# Shaping a nanobody against a Pontibacter DUF6980 protein

The target is a DUF6980 domain-containing protein from Pontibacter.

Target sequence: MELEQFKELHARFFGKELPEEVTASEEYEAYIDAIHENEECYNWATAEKLKASGFDYEGYCCMMMADKVHESLDEDGEVKYDDPDVIINKWDEGLYGIPVYNGSATMVVINYCPWCGSKLIK

Starting nanobody sequence: EVQLVESGGGLVQPGRSLTLSCAASGFTFVGAFMGWYRQAPGKQRELVAAILSSYTRYADSVKGRFTISRDNAKNSIYLQMNSLRPEDTALYYCARLRPQGTPSKTVWGQGTQVTVSS

Structure prediction before any mutation:
């Protein structure tokens, strides 16, 4: 699927209550598949979502990292404690870690992005 | 309430060694990500070394000369500073590193002065 076609479908489908006849359509399935399988479509859609929320994603190594760090924060920009959907935190000094909730607030430091492979060390 | 108390600074000649200590309280120390920072006159505070469990990280300017360590039983971290240079002159602070979006501000103590001069 070309990016321009994807953008048109995104404008029609994203954030909408859609009838079953639409969500069962081949066109809708192709749109969903592009999000999961087409990096250019994923990156564009994710950038639009993060722009709409006011999150500054341009300093991140890739859109997946930006999205997951954004998901670690609530609506007020504060860290979500004990949220099982949080898999990455950005820490002071540009360090990144996978949170571990085992009775002590800890983390596992990562030095490379698990999605794009970029080195995270400043 | 988080409290961090630095000690062990002093005036030393270039090439000598010092060990800094930091006693921590007011948070669960085991598993905390801890660091040493320094601030020279007219400069911004910078991270010198960080430690989490066995993971350590150093600023390039001190790598090979400085060693961070921790003692969980004493709720303390240390900075062994070898081969000191005049450019290591600064006020040294310890701090807990925190995730982005932590609502509380970083707590800073008064620090401990290290002066390296002939």
């Amino acid at each position: 699927m070309e990016l321009e076609q994807f953008k048109e479908l995104h404008a029609r489908f994203f954030g909408k209550e859609l009838p079953e006849e639409v969500t069962a359509s081949e066109e809708y399935e192709a749109y969903i598949d592009a999000i999961h399988e087409n990096e250019e479509c994923y990156n564009w859609a994710t950038a639009e979502k993060l722009k709409a929320s006011g999150f500054d994603y341009e300093g991140y190594c890739c859109m997946m990292m930006a999205d997951k760090v954004h998901e670690s924060l609530d609506e007020d920009g504060e860290v979500k404690y004990d949220d099982p959907d949080v898999i990455i935190n950005k820490w002071d000094e540009g360090l990144y870690g996978i949170p571990v909730y085992n009775g002590s607030a800890t983390m596992v430091v990562i030095n490379y992005c698990p999605w794009c492979g970029s080195k995270l060390i400043k | 309430e988080v409290q961090l108390v630095e000690s062990g600074g002093g005036l030393v000649q270039p090439g000598r060694s010092l060990t800094l200590s930091c006693a921590a309280s007011g948070f669960t120390f085991v598993g905390a990500f801890m660091g040493w920072y320094r601030q020279a006159p007219g400069k911004q505070r910078e991270l010198v070394a960080a430690i989490l469990s066995s993971y350590t990280r150093y600023a390039d300017s001190v790598k090979g000369r400085f060693t961070i360590s921790r003692d969980n039983a004493k709720n303390s971290i240390y900075l062994q500073m070898n081969s000191l240079r005049p450019e290591d002159t600064a006020l040294y602070y310890c701090a807990r590193l925190r995730p982005q979006g932590t609502p509380s501000k970083t707590v800073w103590g008064q620090g401990t002065q290290v002066t390296v001069s002939s």

The site spans strands bearing the target's Lys90, Trp91, Asp92, Leu95, Met107 and Val109, with Val79 and Glu93 in neighbouring loops. All structures and outcomes here are computed, not measured in experiments. Each variant is built on and compared with the baseline, the best design so far, and every swap is in the binder.

## Leu97Ile, Pro99Met and Pro103Arg

Q: In CDR3, Leu97 rests against the target's Asp92, Pro99 meets its Val79 and Trp91, and Pro103 has no lasting contact. What do Leu97Ile, Pro99Met and Pro103Arg do?

A: Together they are expected to enhance affinity, and this variant becomes the baseline. Ile97 adds the target's Glu93, Met99 adds its Asn89, and Arg103 forms a salt bridge with its Glu78 and a hydrogen bond to its Asp76 backbone. Packing also shifts around the target's Leu95. Longer reach and complementary charge probably help, though no swap can be credited alone.

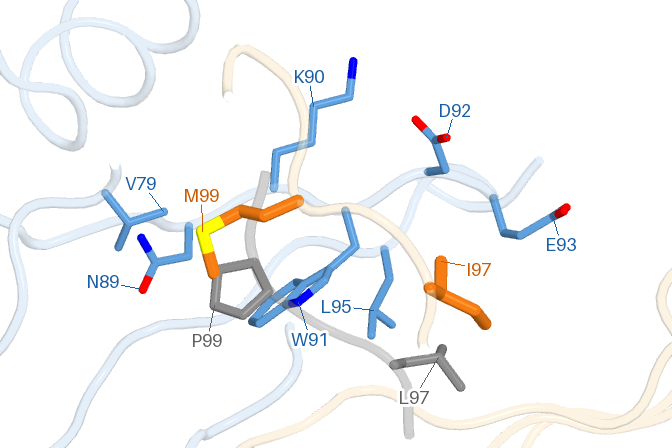
Pro99Met and Leu97Ile near the target's Val79, Trp91 and Asp92, with old side chains gray, new ones orange and target residues blue. Each close-up shows one of several predicted models, with close polar atoms joined by dashes; the text goes by what most predictions agree on, which may be fewer bonds.

## Gly31Val, Ile97His and Gln100Lys

Q: Gly31 grazes the target's Trp91 and Ala105, Ile97 lies against its Asp92 and Glu93, and Gln100 hydrogen-bonds to its Asp92 and Lys90 backbone. How do Gly31Val, Ile97His and Gln100Lys fare?

A: They are expected to reduce affinity greatly. The binder cannot be placed reliably, so crowding near the target's Trp91 is only a possible cause.

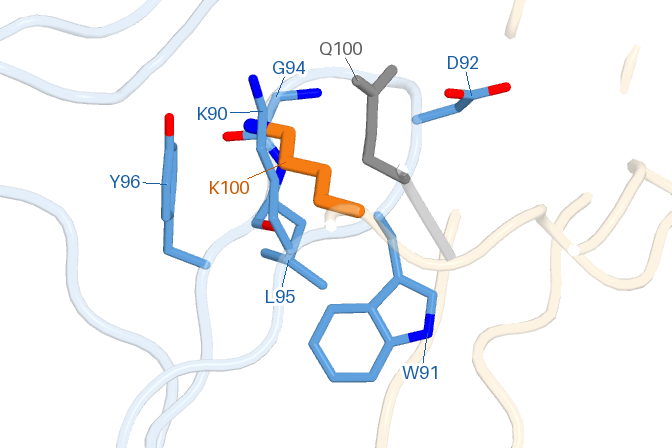
Gln100Lys, overlaid on the earlier pose, beside the target's Lys90, Trp91 and Asp92.

## Val30Ala, Ile97Val and Gly101Asp

Q: Val30 touches the target's Ala105, Ile97 meets its Asp92 and Glu93, and Gly101 skims its Leu73 and Gly77. What follows from Val30Ala, Ile97Val and Gly101Asp?

A: A large reduction in affinity is expected, with no dependable binding arrangement. Trimming the hydrophobic side chains may loosen packing, while aspartate may be unwelcome near an acidic target loop.

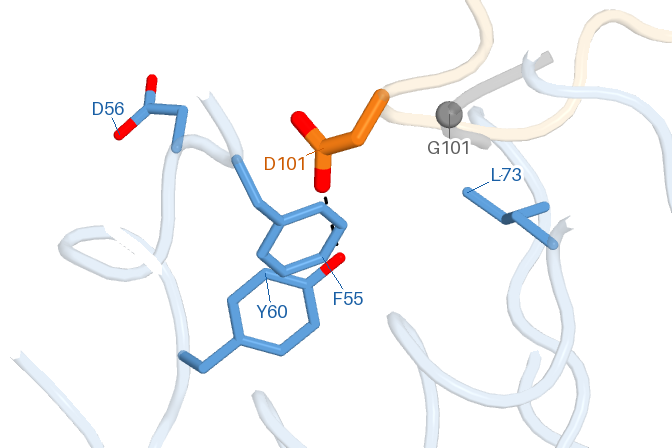
Gly101Asp with the target's Phe55, Asp56, Tyr60 and Leu73.

## Gly31Ala, Phe33Glu and Leu52Gly

Q: Gly31 sits at the interface's edge, while Phe33 in CDR1 and Leu52 in CDR2 cover the target's Trp91 and Leu95, with Leu52 also reaching its Met107 and Val109. What about Gly31Ala, Phe33Glu and Leu52Gly?

A: This variant is expected to reduce affinity sharply. Its placement is uncertain, but a charge and a missing side chain probably make a poor cover for this hydrophobic patch.

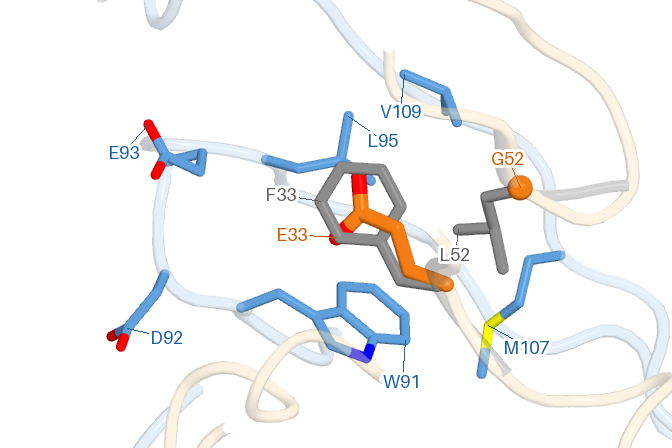
Phe33Glu and Leu52Gly, overlaid on the earlier pose, by the target's Trp91, Leu95, Met107 and Val109.

## Phe33Met, Tyr55Glu and Arg98Tyr

Q: Phe33 contacts the target's Trp91 and Leu95, Tyr55 contacts its Leu95 and Val109, and Arg98 holds its Asp92 by a salt bridge and backbone hydrogen bond. What happens with Phe33Met, Tyr55Glu and Arg98Tyr?

A: Affinity is expected to be much reduced, and no convincing complex emerges. Losing aromatic packing and a favourable charge pair could both contribute.

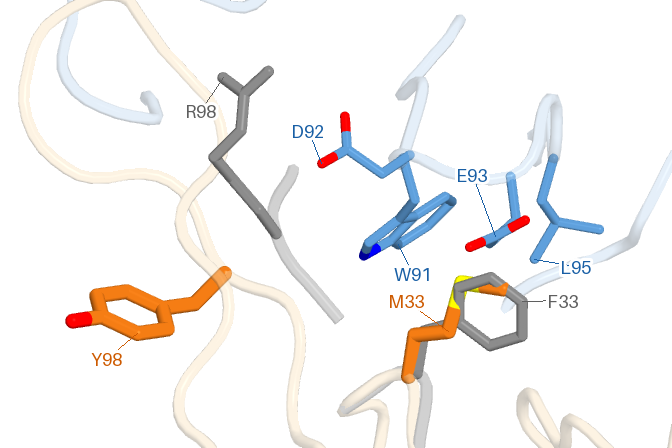
Phe33Met and Arg98Tyr, overlaid on the earlier pose, near the target's Trp91, Asp92 and Leu95.

## Ile97Trp, Met99Asp and Ser104Asn

Q: Ile97 adjoins the target's Asp92 and Glu93, Met99 nestles against its Val79, Asn89 and Trp91, and Ser104 brushes its Glu78. How do Ile97Trp, Met99Asp and Ser104Asn compare?

A: They are expected to reduce affinity. The new contacts are unclear, but aspartate probably suits the largely nonpolar surroundings of Met99 poorly, and tryptophan may be too bulky.

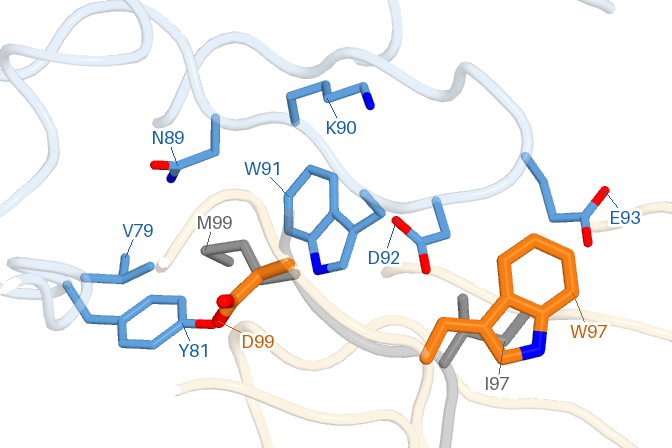
Met99Asp and Ile97Trp with the target's Val79, Asn89, Trp91 and Asp92.

## Ile97Thr

Q: Ile97 leans on the target's Asp92 and Glu93. What does Ile97Thr do alone?

A: The swap is expected to reduce affinity, and it leaves the binding geometry in doubt. Threonine keeps isoleucine's branching but is shorter, so it may fill the space less well.

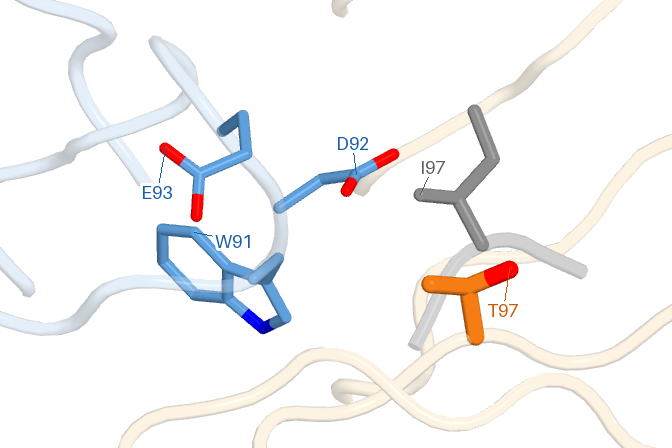
Ile97Thr beside the target's Trp91, Asp92 and Glu93.

## Tyr55Leu, Thr102Asp and Ser104Leu

Q: Tyr55 lies over the target's Leu95 and Val109, Thr102 meets its Val79, and Ser104 just reaches its Glu78. What comes of Tyr55Leu, Thr102Asp and Ser104Leu?

A: The set is expected to reduce affinity substantially, with no trustworthy fit. Possible causes include the lost aromatic ring and a new negative charge near the target's Glu78.

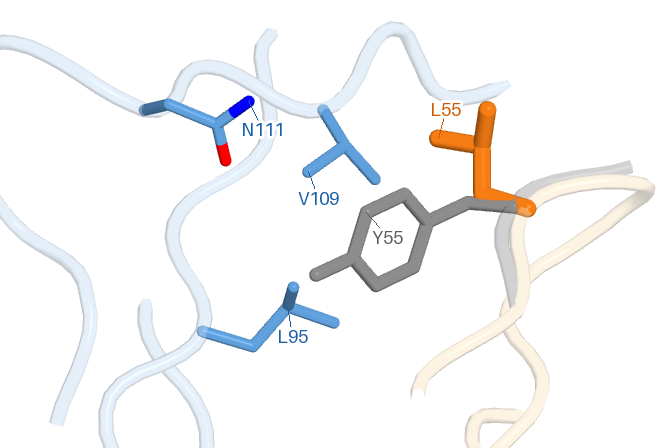
Tyr55Leu, overlaid on the earlier pose, by the target's Leu95, Val109 and Asn111.

## Arg57Tyr, Arg98Ile and Met99His

Q: Arg57 hydrogen-bonds to the target's Glu93 backbone, Arg98 pairs with its Asp92, and Met99 touches its Val79, Asn89 and Trp91. Where do Arg57Tyr, Arg98Ile and Met99His lead?

A: Greatly reduced affinity is expected. The binder's position is unresolved, but removing positive charges beside acidic residues and making position 99 more polar are plausible costs.

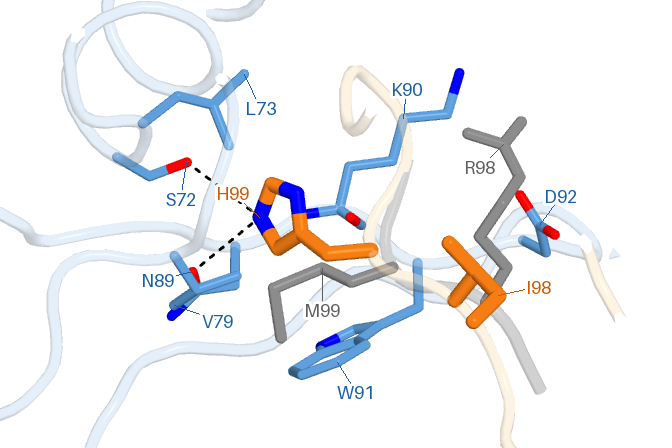
Met99His and Arg98Ile with the target's Val79, Asn89, Trp91 and Asp92.

## Phe33Tyr

Q: Phe33 presses against the target's Trp91 and Leu95. What is the effect of Phe33Tyr?

A: It is expected to reduce affinity severely, and no reliable complex is found. Since only a hydroxyl is added, this hydrophobic spot probably lacks either room or a hydrogen-bond partner for it.

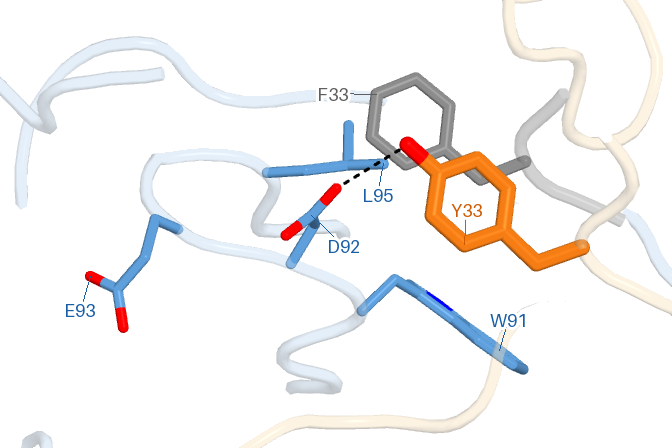
Phe33Tyr near the target's Trp91, Glu93 and Leu95.

## Ile97Val

Q: With Ile97 against the target's Asp92 and Glu93, how does Ile97Val fare by itself?

A: Affinity is expected to be reduced steeply, and the placement becomes uncertain. Valine is just one carbon smaller, which suggests that a snug fit matters. The contacts do not explain why it fares worse than threonine.

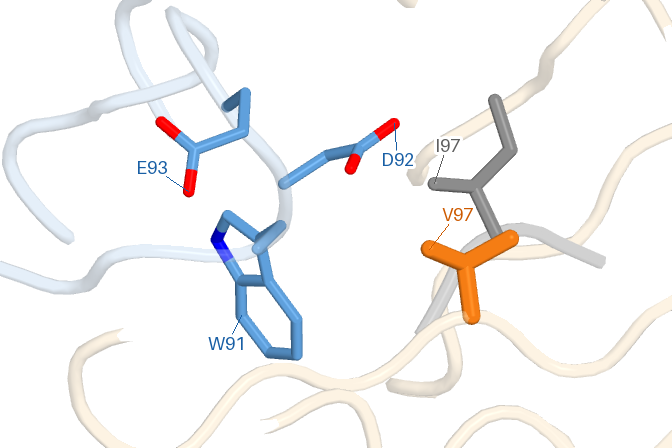
Ile97Val beside the target's Trp91, Asp92 and Glu93.

## Phe33Tyr, Arg103His and Ser104Leu

Q: Phe33 covers the target's Trp91 and Leu95, Arg103 engages its Asp76 and Glu78, and Ser104 grazes that same glutamate. What do Phe33Tyr, Arg103His and Ser104Leu do together?

A: They are expected to reduce affinity greatly, without a clear binding arrangement. Phe33Tyr could account for this, given its effect alone, and losing arginine's salt bridge may contribute.

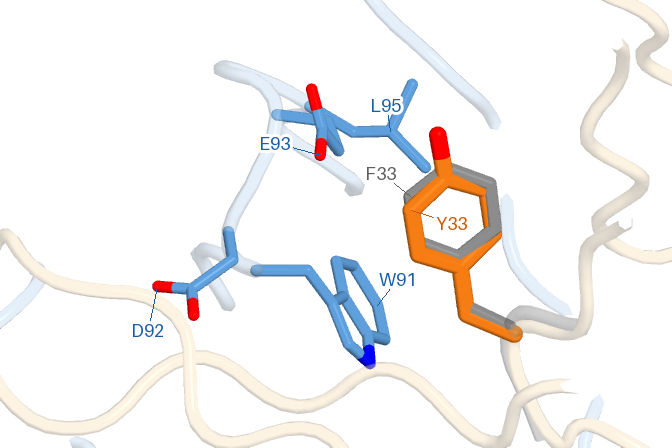
Phe33Tyr, overlaid on the earlier pose, near the target's Trp91 and Leu95.

## Arg103Pro

Q: Arg103 bonds to the target's Asp76 backbone and pairs with its Glu78. What if Arg103Pro restores the starting residue?

A: The reversal is expected to reduce affinity. The resulting geometry is doubtful, but proline can supply neither interaction, which suggests that arginine contributes to the first variant's gain.

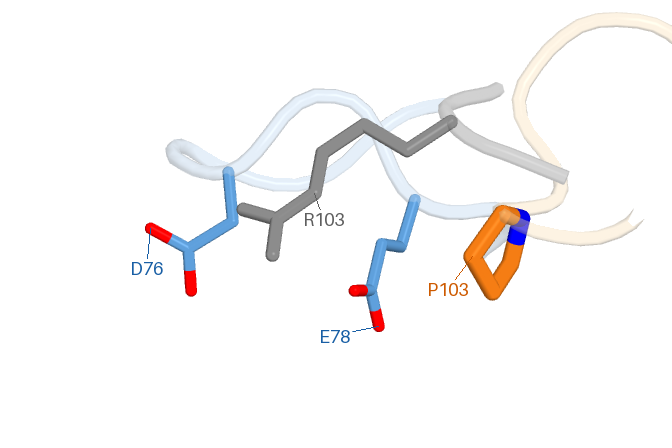
Arg103Pro with the target's Asp76 and Glu78.

## Thr106His

Q: Thr106 in CDR3 makes only glancing contact with the target's Asp92. What does Thr106His change?

A: It is expected to reduce affinity by a wide margin, and the binder has no assured placement. So light a contact does not explain this; the larger ring might disturb the shape of CDR3.

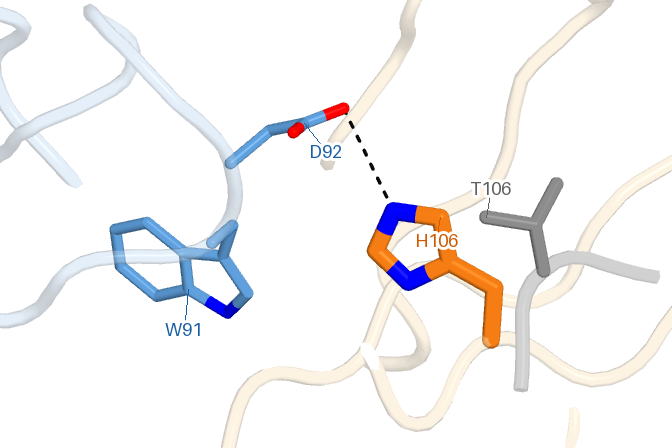
Thr106His near the target's Trp91 and Asp92.

## Arg57Met

Q: Arg57 in CDR2 donates a hydrogen bond to the target's Glu93 backbone. How does Arg57Met compare?

A: Affinity is expected to stay about the same, and the baseline is kept. Met57 only brushes the target's Glu93. Elsewhere, Arg103 gains a backbone hydrogen bond with the target's Glu78, and Arg98 loses packing against its Asp92. The bond made by Arg57 appears dispensable.

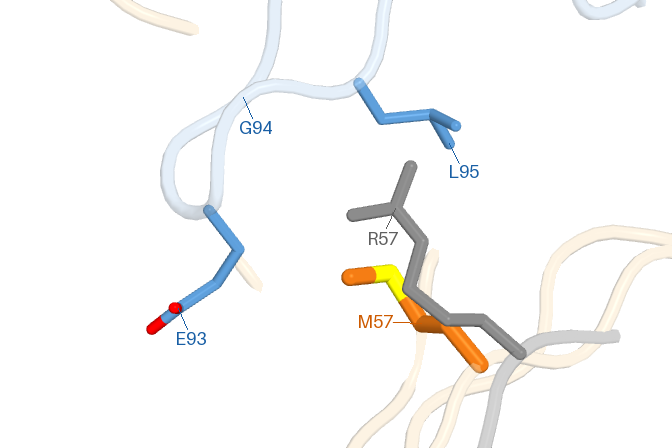
Arg57Met beside the target's Glu93, Gly94 and Leu95.

## Arg57Trp, Gln100Ile and Thr102Ser

Q: Arg57 bonds to the target's Glu93 backbone, Gln100 runs along its Lys90, Trp91 and Asp92, and Thr102 rests on its Val79. What results from Arg57Trp, Gln100Ile and Thr102Ser?

A: The combination is expected to enhance affinity and becomes the baseline. Trp57 reaches the target's Ile121, Ile100 keeps the Lys90 backbone bond and Trp91 contact while releasing Asp92, and Ser102 merely skims Val79. The binder's Tyr55 gains a hydrogen bond to the target's Asn111, and its Phe33 reaches the target's Val109, although some packing on Leu95 there is lost. Added hydrophobic contact may explain the gain, but the swaps' shares are unknown.

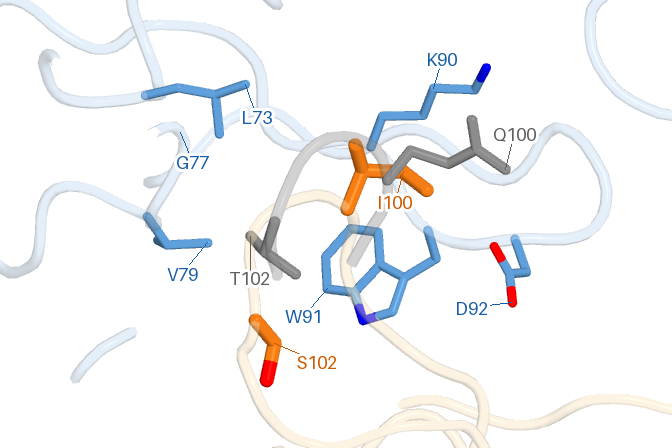
Gln100Ile and Thr102Ser with the target's Val79, Lys90, Trp91 and Asp92.

## Val30Ser

Q: In this baseline, Val30 in CDR1 has no persistent contact with the target. What does Val30Ser do?

A: Enhanced affinity is expected, and the swap is carried forward. Ser30 makes no lasting contact either, so the contacts offer no explanation. A small polar residue may simply suit an exposed position.

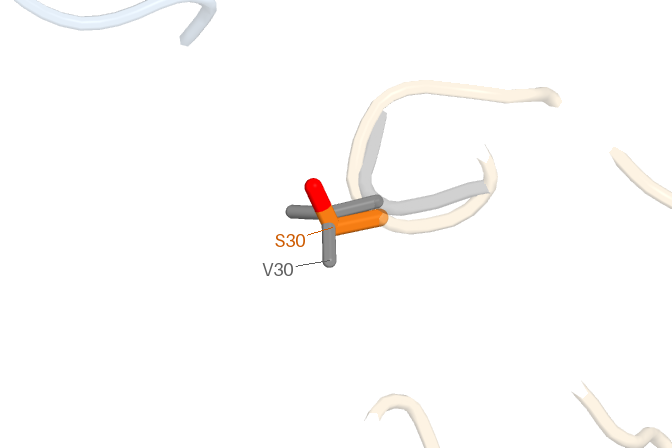
Val30Ser, with no target residue close enough to draw.

## What this target wants from a binder

The best design carries Val30Ser, Arg57Trp, Leu97Ile, Pro99Met, Gln100Ile, Thr102Ser and Pro103Arg. Together these are expected to enhance affinity greatly over the start, and the interface is predicted with confidence.

Final sequence: EVQLVESGGGLVQPGRSLTLSCAASGFTFSGAFMGWYRQAPGKQRELVAAILSSYTWYADSVKGRFTISRDNAKNSIYLQMNSLRPEDTALYYCARIRMIGSRSKTVWGQGTQVTVSS

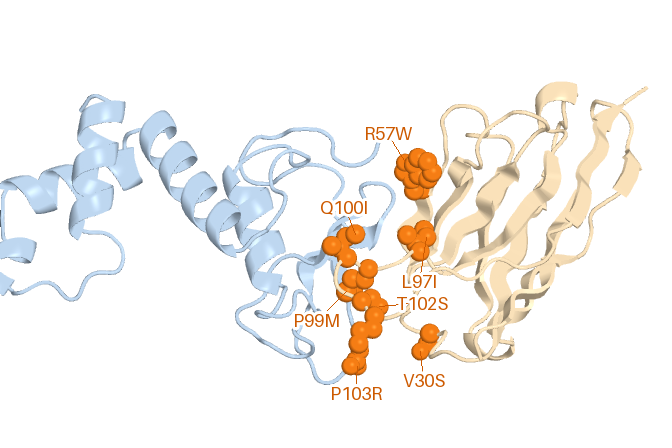
The final complex, with the target pale blue, the binder pale orange and side chains that differ from the start as orange spheres.

The predictions favour a CDR3 that pairs backbone to backbone with the target: binder Arg98 with target Asp92, Ile100 with Lys90, and Gly101 with Val79. Hydrophobic side chains at binder positions 97, 99 and 100 gather around the target's Trp91, while Arg103 supplies a positive charge for its Glu78.

Outside CDR3, they favour the binder's nonpolar Phe33 and Leu52 over the patch formed by the target's Trp91, Leu95, Met107 and Val109. Tyr55 offers a ring and a hydrogen bond to the target's Val109 and Asn111, and framework residues Tyr37 and Leu47 hold its Glu93. Binder position 57 can do without a charge, with tryptophan reaching the target's Ile121, and serine is preferred to valine at position 30.

The clearest things to avoid, judging from single swaps, are a hydroxyl on Phe33, shorter branched residues at 97, proline at 103 and histidine at 106. Every variant that adds an acidic residue is also predicted to bind more weakly, which fits this hydrophobic, acid-edged site, although each includes other swaps.